Researcher: The target is a Paenibacillus death-on-curing family toxin, from a type II toxin-antitoxin system: MIELTTEDIQQLHDDMIAEHGGIPGTKDPGRIDFIAQQPFEVIFGQETYPDLFSKAAAYLVLIARSHMFFDANKRTAAYACHVFLLRNGWTLMMPDFMYERIVLEAAQGFRTIKATAQELRRWGHEIE

The starting design is a 63-residue minibinder: MHFDMSGLSEEQKEEIREFIRELREAVRSGKISRRAAERILYAARFFRKHIGILRRAVRIFLR

Predicted structure:
């Protein structure tokens, strides 16, 4: 699997600010590094998020509620999840309104990573 | 392939046209199926104003 780097996440955020406006930058630069590593975290020899969709959900939820940026955290989270799936050979065929709701609820603390992963999996299609 | 470009700048439209050409080439060369290209283009609706993001992700996958 191809992870999103700190640089990838920063670039997504820069793109969101350039298009939609808002306050650029981060409250805590070290938090971006920490969150970028979380989807591939291993504890006691076990991956915290063992499959593709659990990792994708981790990017979505952790970025959306982390407040790592001054603005555009939800948009950055939404794009990060899509980009991660796509670079690893999966398209997400989820209707936009449903995806936007999932991202909003994740940012509000109303969605677990596990529940989000199950929903993403239902709408994922492998690139053939 | 059909893609709604209403409300986009000329620069955004041109970038989308380039992306569609890249998808067509990937299908012609056998790197992806036509159905896969259609699904990628469906996802492109979410990225309408940021097609460069999607374009780079697809290039990474096709490497």
């Amino acid at each position: 699997m191809i992870e999103l780097t700190t640089e990838d996440i920063q670039q997504l955020h820069d793109d969101m600010i350039a298009e939609h406006g808002g306050i650029p930058g981060t409250k805590d630069p070290g938090r971006i590094d920490f969150i970028a590593q979380q989807p591939f975290e291993v504890i006691f020899g076990q991956e915290t998020y063992p499959d593709l969709f659990s990792k994708a959900a981790a990017y979505l939820v952790l970025i959306a509620r982390s407040h790592m940026f001054f603005d555009a955290n939800k948009r950055t989270a939404a794009y990060a999840c899509h980009v991660f799936l796509l670079r690893n050979g999966w398209t997400l065929m989820m209707p936009d309104f449903m995806y936007e709701r999932i991202v909003l609820e994740a940012a509000q603390g109303f969605r677990t990573i596990k529940a989000t992963a199950q929903e993403l999996r239902r709408w994922g299609h492998e690139i053939e | 392939m059909h893609f709604d470009m209403s409300g986009l700048s000329e620069e955004q439209k041109e970038e989308i046209r380039e992306f569609i050409r890249e998808l067509r080439e990937a299908v012609r060369s056998g790197k992806i199926s036509r159905r896969a290209a259609e699904r990628i283009l469906y996802a492109a609706r979410f990225f309408r104003k940021h097609i460069g993001i999607l374009r780079r992700a697809v290039r990474i996958f096709l490497r």

Where does it sit?

Modeller: Mostly against target helices bearing Leu12 to His20 and Ala78 to Arg87, reaching across to Thr91, Met93 and the tail, His125 to Glu128. All structures and outcomes here are computed, with nothing measured in an assay. Each step mutates the baseline, the best binder so far.

Researcher: Are p.Gln12Glu, p.Phe47Leu and p.Phe61Leu together predicted to strengthen or weaken binding?

Modeller: To weaken it greatly, leaving no reliable pose. Binder Gln12 grazes target Glu19, so glutamate might be repelled. The phenylalanines cover target Tyr79, His82 and Val83, and Arg87, Gly89 and Ile127, respectively. No single mutation can be blamed.

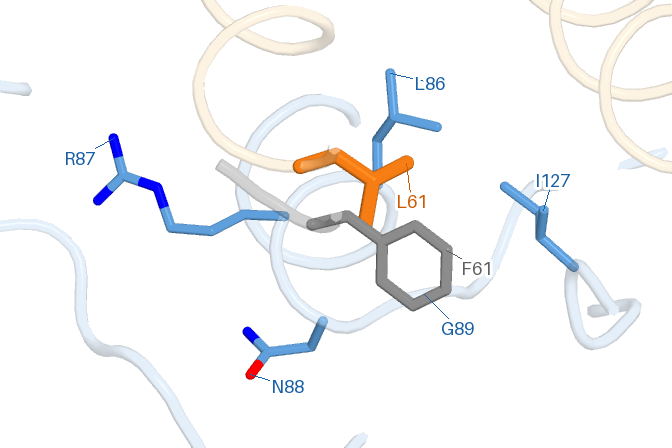
p.Phe61Leu near target Arg87, Gly89 and Ile127, with the old side chain gray, the new one orange and target residues blue. Throughout, dashed lines are the polar contacts of just the one model drawn; the text goes by what most predictions agree on, which may be fewer bonds.

Researcher: Does p.Arg39Trp leave predicted affinity intact?

Modeller: No, it drops sharply, and the binder's placement becomes uncertain. Arg39, in binder helix 2, lies against target Thr91, Met93 and His125 and forms a salt bridge with Glu128. Tryptophan may be too bulky there.

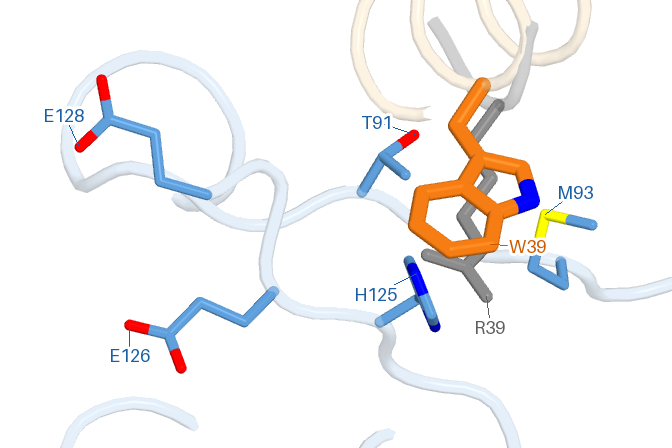
p.Arg39Trp beside target Thr91, Met93, His125 and Glu128.

Researcher: Assess whether p.Ala36Tyr, p.Ile40Leu and p.Ile60Trp damage modelled binding.

Modeller: They do; it suffers. Binder Tyr36 extends alanine's contact with target Ile127 to Thr91 and Glu126, but Leu40 gives up Ile127, and Trp60 trades target Arg87 for Ile2. Larger side chains apparently rearrange the packing without improving it.

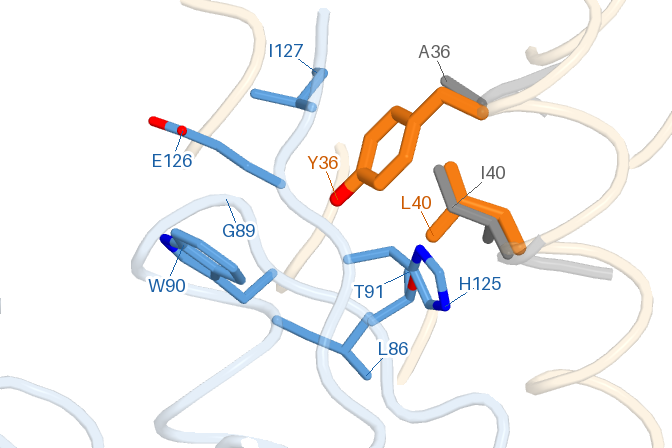
p.Ala36Tyr and p.Ile40Leu near target Leu86, Thr91, Glu126 and Ile127.

Researcher: Should p.Lys49Arg be avoided?

Modeller: Not necessarily; it's predicted to be neutral, so the baseline stays. This binder loop residue already rests on target Glu19, and arginine adds a salt bridge. Competition from water may limit that bridge's worth.

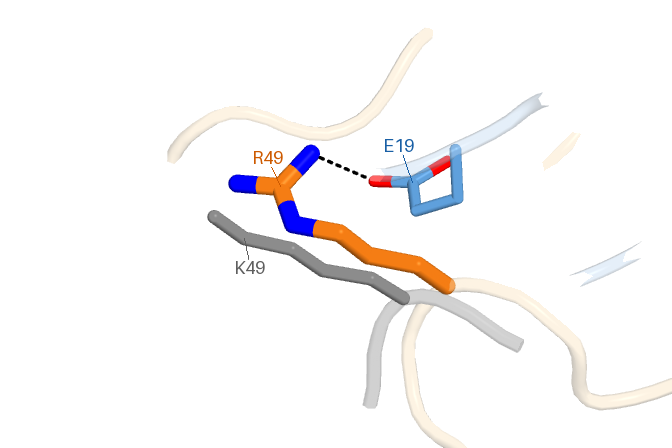
p.Lys49Arg beside target Glu19.

Researcher: Which way do p.Ile32Phe, p.Tyr42Asn and p.Lys49Arg move predicted binding?

Modeller: Far down, with no dependable pose. Arg49 is harmless alone, so suspicion falls on the others. Binder Ile32 touches target Ile127, and Tyr42 covers target Met93, a greasy side chain that small, polar asparagine would probably shield poorly.

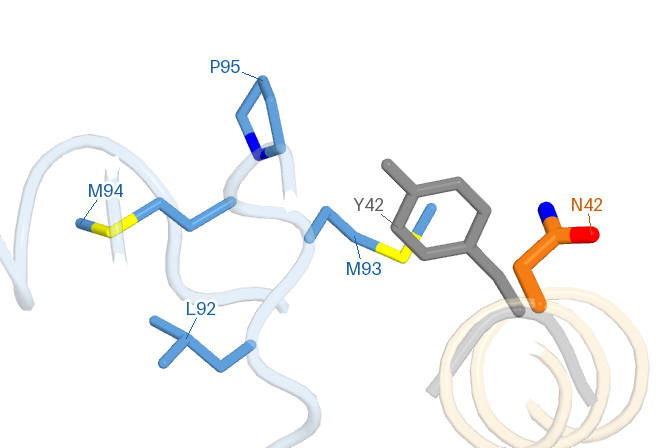
p.Tyr42Asn, laid onto the baseline pose, near target Leu92, Met93 and Met94.

Researcher: Is predicted affinity intact after p.Gln12Leu, p.Phe46Tyr and p.Lys49Ser?

Modeller: No, it falls steeply. Binder Tyr46 hydrogen-bonds to target Asp96 but loses phenylalanine's packing on Ala78. Ser49 hydrogen-bonds to target Glu19, which position 12 no longer reaches, and binder Arg56 loses its salt bridge to target Asp15. The new hydrogen bonds seemingly cannot repay the losses.

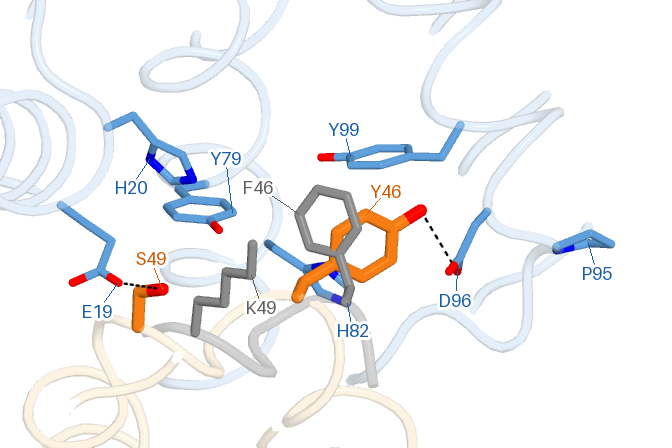
p.Phe46Tyr and p.Lys49Ser among target Glu19, Tyr79, His82, Asp96 and Tyr99.

Researcher: Assess whether p.Ala36Gly, p.Lys49Arg and p.Phe61Leu harm modelled binding.

Modeller: They don't; it improves, and this becomes the baseline. Each mutated residue actually touches less: Gly36 only brushes target Ile127 and Glu128, Arg49 brushes Glu19, and Leu61 keeps Ile127. Elsewhere, binder Ser33 and Arg39 gain hydrogen bonds to the backbone of the target's tail, and Phe47 reaches target Leu86. The binder may settle better overall, but no one mutation earns the credit.

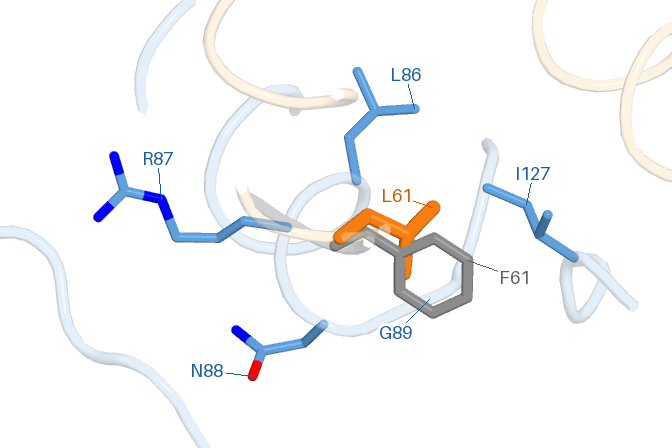
p.Phe61Leu near target Arg87, Gly89 and Ile127.

Researcher: Is p.His50Leu one to avoid?

Modeller: No, it boosts predicted binding and is carried forward. In the binder loop, leucine keeps histidine's packing on target Met16, Glu19 and Tyr79 while giving up a hydrogen bond to His20. Beside methionine and an aromatic ring, a nonpolar side chain seems worth more than that bond.

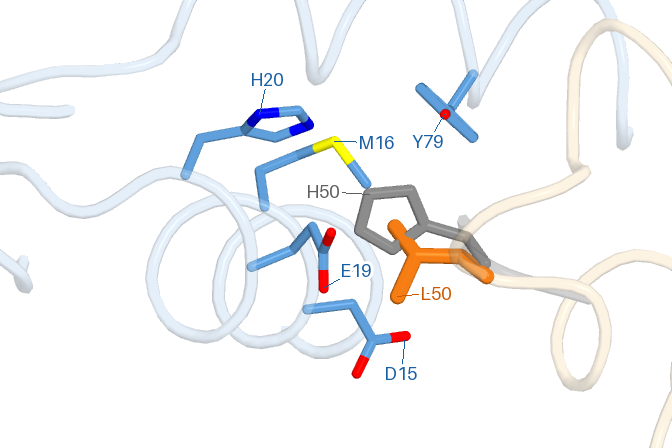
p.His50Leu among target Met16, Glu19, His20 and Tyr79.

Researcher: Are p.Ser33Glu, p.Arg39Lys and p.Ala57Ile predicted to strengthen or weaken binding?

Modeller: To strengthen it, and all three join the baseline. Ile57, in binder helix 3, packs against target Val83, Leu86 and Arg87, which alanine scarcely reaches. Lys39 loses the salt bridge to target Glu128, keeps the hydrogen bond to Glu126's backbone and adds Ile127. Glu33 replaces serine's backbone hydrogen bond to Glu128 with a close like charge. Better packing plausibly outweighs poorer electrostatics, though the mutations aren't separated.

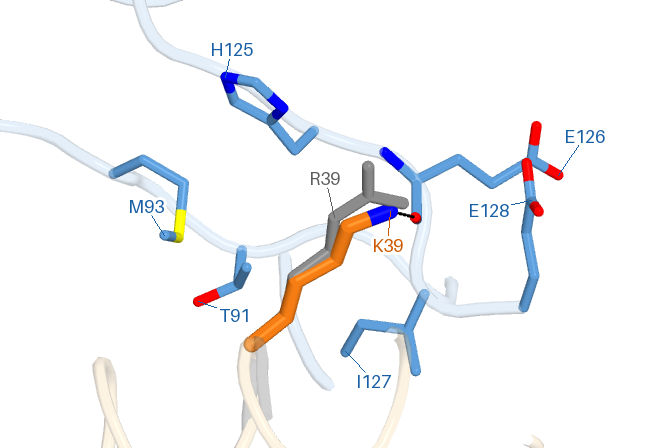
p.Arg39Lys beside target Thr91, Met93, His125, Glu126, Ile127 and Glu128.

Researcher: Do p.Arg45Tyr, p.Phe46Leu and p.Ile57Leu leave predicted affinity intact?

Modeller: No, it plunges, and no trustworthy pose remains. Binder Arg45's salt bridge to target Asp96 needs a positive charge, Phe46's ring nestles among target Ala78, Tyr79, His82 and Tyr99, and position 57 changes shape against Val83 and Leu86. Any of these could matter.

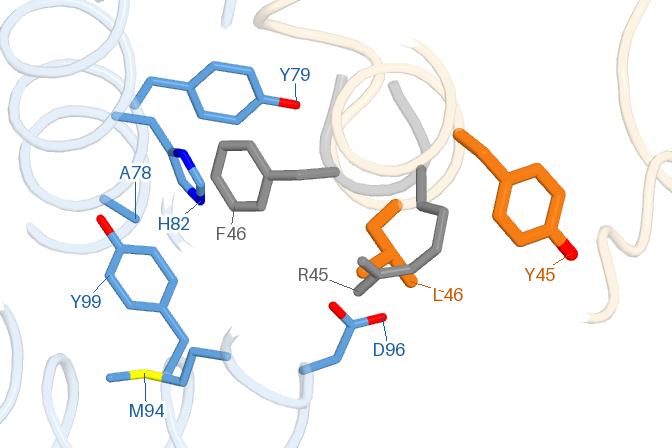
p.Phe46Leu and p.Arg45Tyr, laid onto the baseline pose, near target Tyr79, His82, Asp96 and Tyr99.

Researcher: Assess whether p.Lys39His damages modelled binding.

Modeller: It doesn't; predicted binding is stable, and the baseline keeps lysine. Histidine still lies on target Thr91, Met93 and His125, without the Ile127 contact or the Glu126 backbone bond. Fitting this surface appears to matter more than a full positive charge.

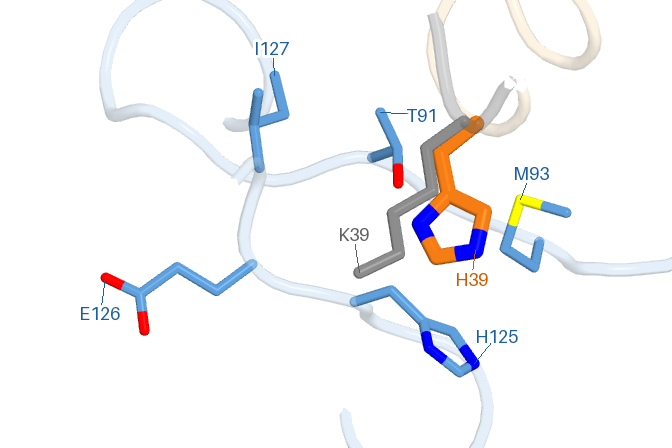
p.Lys39His beside target Thr91, Met93, His125, Glu126 and Ile127.

Researcher: Should p.Phe47Thr be avoided?

Modeller: Yes, predicted binding drops heavily, with no convincing pose. Phe47, in binder helix 2, spans target Tyr79, His82, Val83 and Leu86. Small, polar threonine presumably leaves that largely hydrophobic patch unfilled, and here the mutation acts alone.

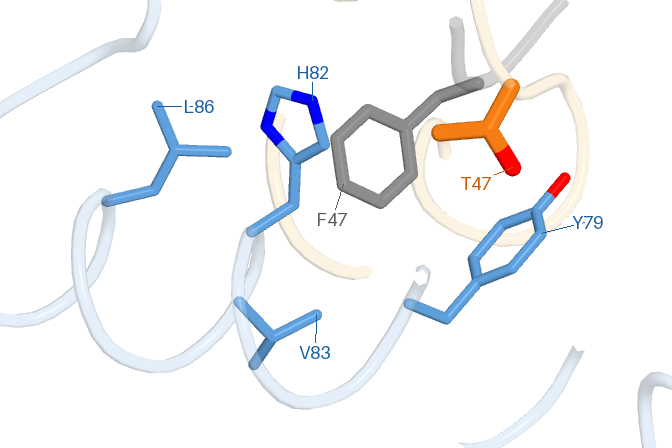
p.Phe47Thr, laid onto the baseline pose, among target Tyr79, His82, Val83 and Leu86.

Researcher: Is p.Ile53Phe predicted to strengthen or weaken binding?

Modeller: To weaken it greatly. Ile53, in binder helix 3, contacts target Leu12 and Tyr79. The ring keeps Leu12 but swaps Tyr79 for Gln11 and Val83, while binder Leu50 and Leu54 lose target Glu19 and Leu86, respectively. It is probably too large and displaces its neighbours.

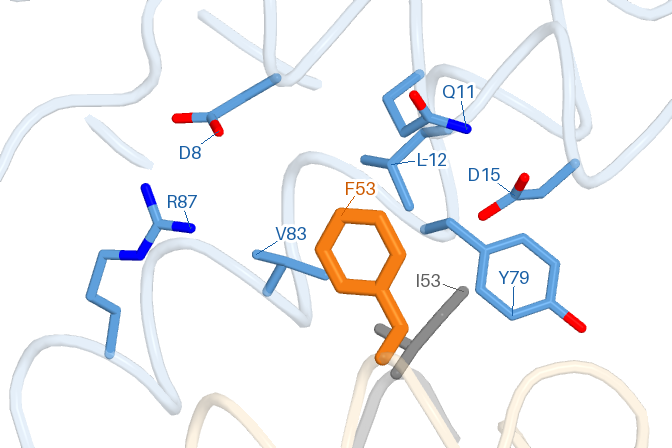
p.Ile53Phe near target Gln11, Leu12, Tyr79 and Val83.

Researcher: Does predicted affinity stay intact with p.Arg45Lys, p.Phe47Ile and p.Leu50Ile?

Modeller: No, it falls drastically, and the pose is unresolved. Lysine keeps the charge facing target Asp96, but the isoleucines reshape the packing on both sides of the binder's contact with target Tyr79. Given the threonine result, losing Phe47's ring is the leading suspect.

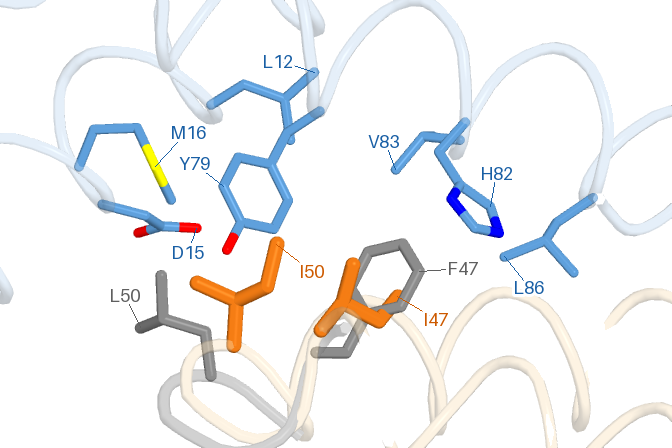
p.Leu50Ile and p.Phe47Ile near target Met16, Tyr79, His82, Val83 and Leu86.

Researcher: Assess whether p.Ile40Trp, p.Ala43Val and p.Phe47Tyr hurt modelled binding.

Modeller: They do, severely. Binder Tyr47 keeps phenylalanine's partners and hydrogen-bonds to target His82. Trp40 adds target Leu86 to Ile127, and Val43 adds His82 and Thr91 to Leu86. Yet binder Lys39 comes off target Thr91 and Met93, suggesting that the combined bulk crowds helix 2.

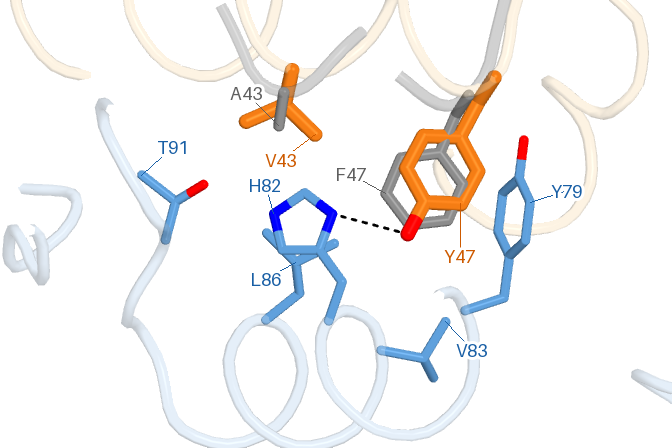
p.Phe47Tyr and p.Ala43Val near target Tyr79, His82, Val83, Leu86 and Thr91.

Researcher: Should p.Lys39Gly, p.Phe47Val and p.Arg49Lys be avoided?

Modeller: As a set, yes; predicted binding drops and the pose changes. Binder Gly39 has no side chain to cover target Thr91, Met93 and His125, Val47 loses target Val83, and Lys49 lacks arginine's hold on target Glu19 and His20. Their separate effects are unknown.

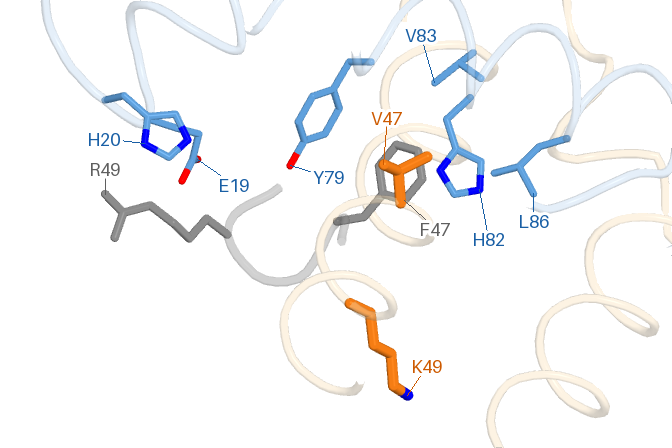
p.Phe47Val and p.Arg49Lys near target Glu19, His20, Tyr79 and Val83.

Researcher: Which design comes out best?

Modeller: The one carrying p.Ser33Glu, p.Ala36Gly, p.Arg39Lys, p.Lys49Arg, p.His50Leu, p.Ala57Ile and p.Phe61Leu. It is predicted to bind far better than the start, with a confidently modelled interface: MHFDMSGLSEEQKEEIREFIRELREAVRSGKIERRGAEKILYAARFFRRLIGILRRIVRILLR

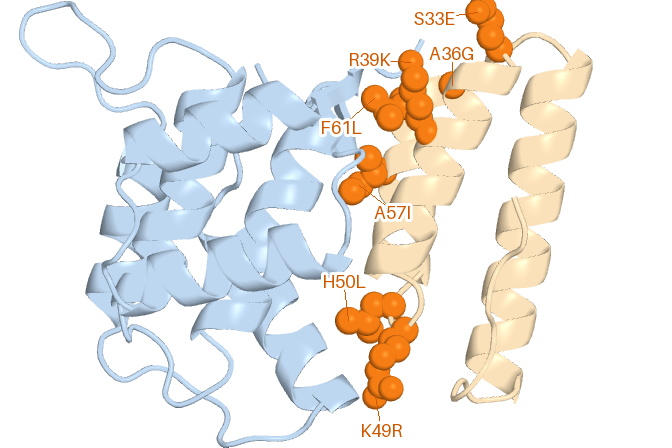
The final complex, with the target pale blue, the binder pale orange and side chains differing from the start as orange spheres.

Researcher: What does this target want from a binder?

Modeller: The predictions favor a snug hydrophobic core around target Tyr79, His82, Val83 and Leu86. Single mutations support phenylalanine at binder position 47, leucine at 50 and isoleucine at 53. Phe46, Tyr42 and Ile57 also pack well, though their evidence comes from combined changes. Position 39 suits lysine or histidine across target Thr91, Met93 and His125. At the edges, binder Arg45 and Arg49 pair with target Asp96 and Glu19, although Arg49 alone brings no predicted gain.

The predictions argue against shrinking Phe47, putting tryptophan at 39 or phenylalanine at 53, enlarging several helix 2 residues together, and chasing hydrogen bonds at the expense of packing.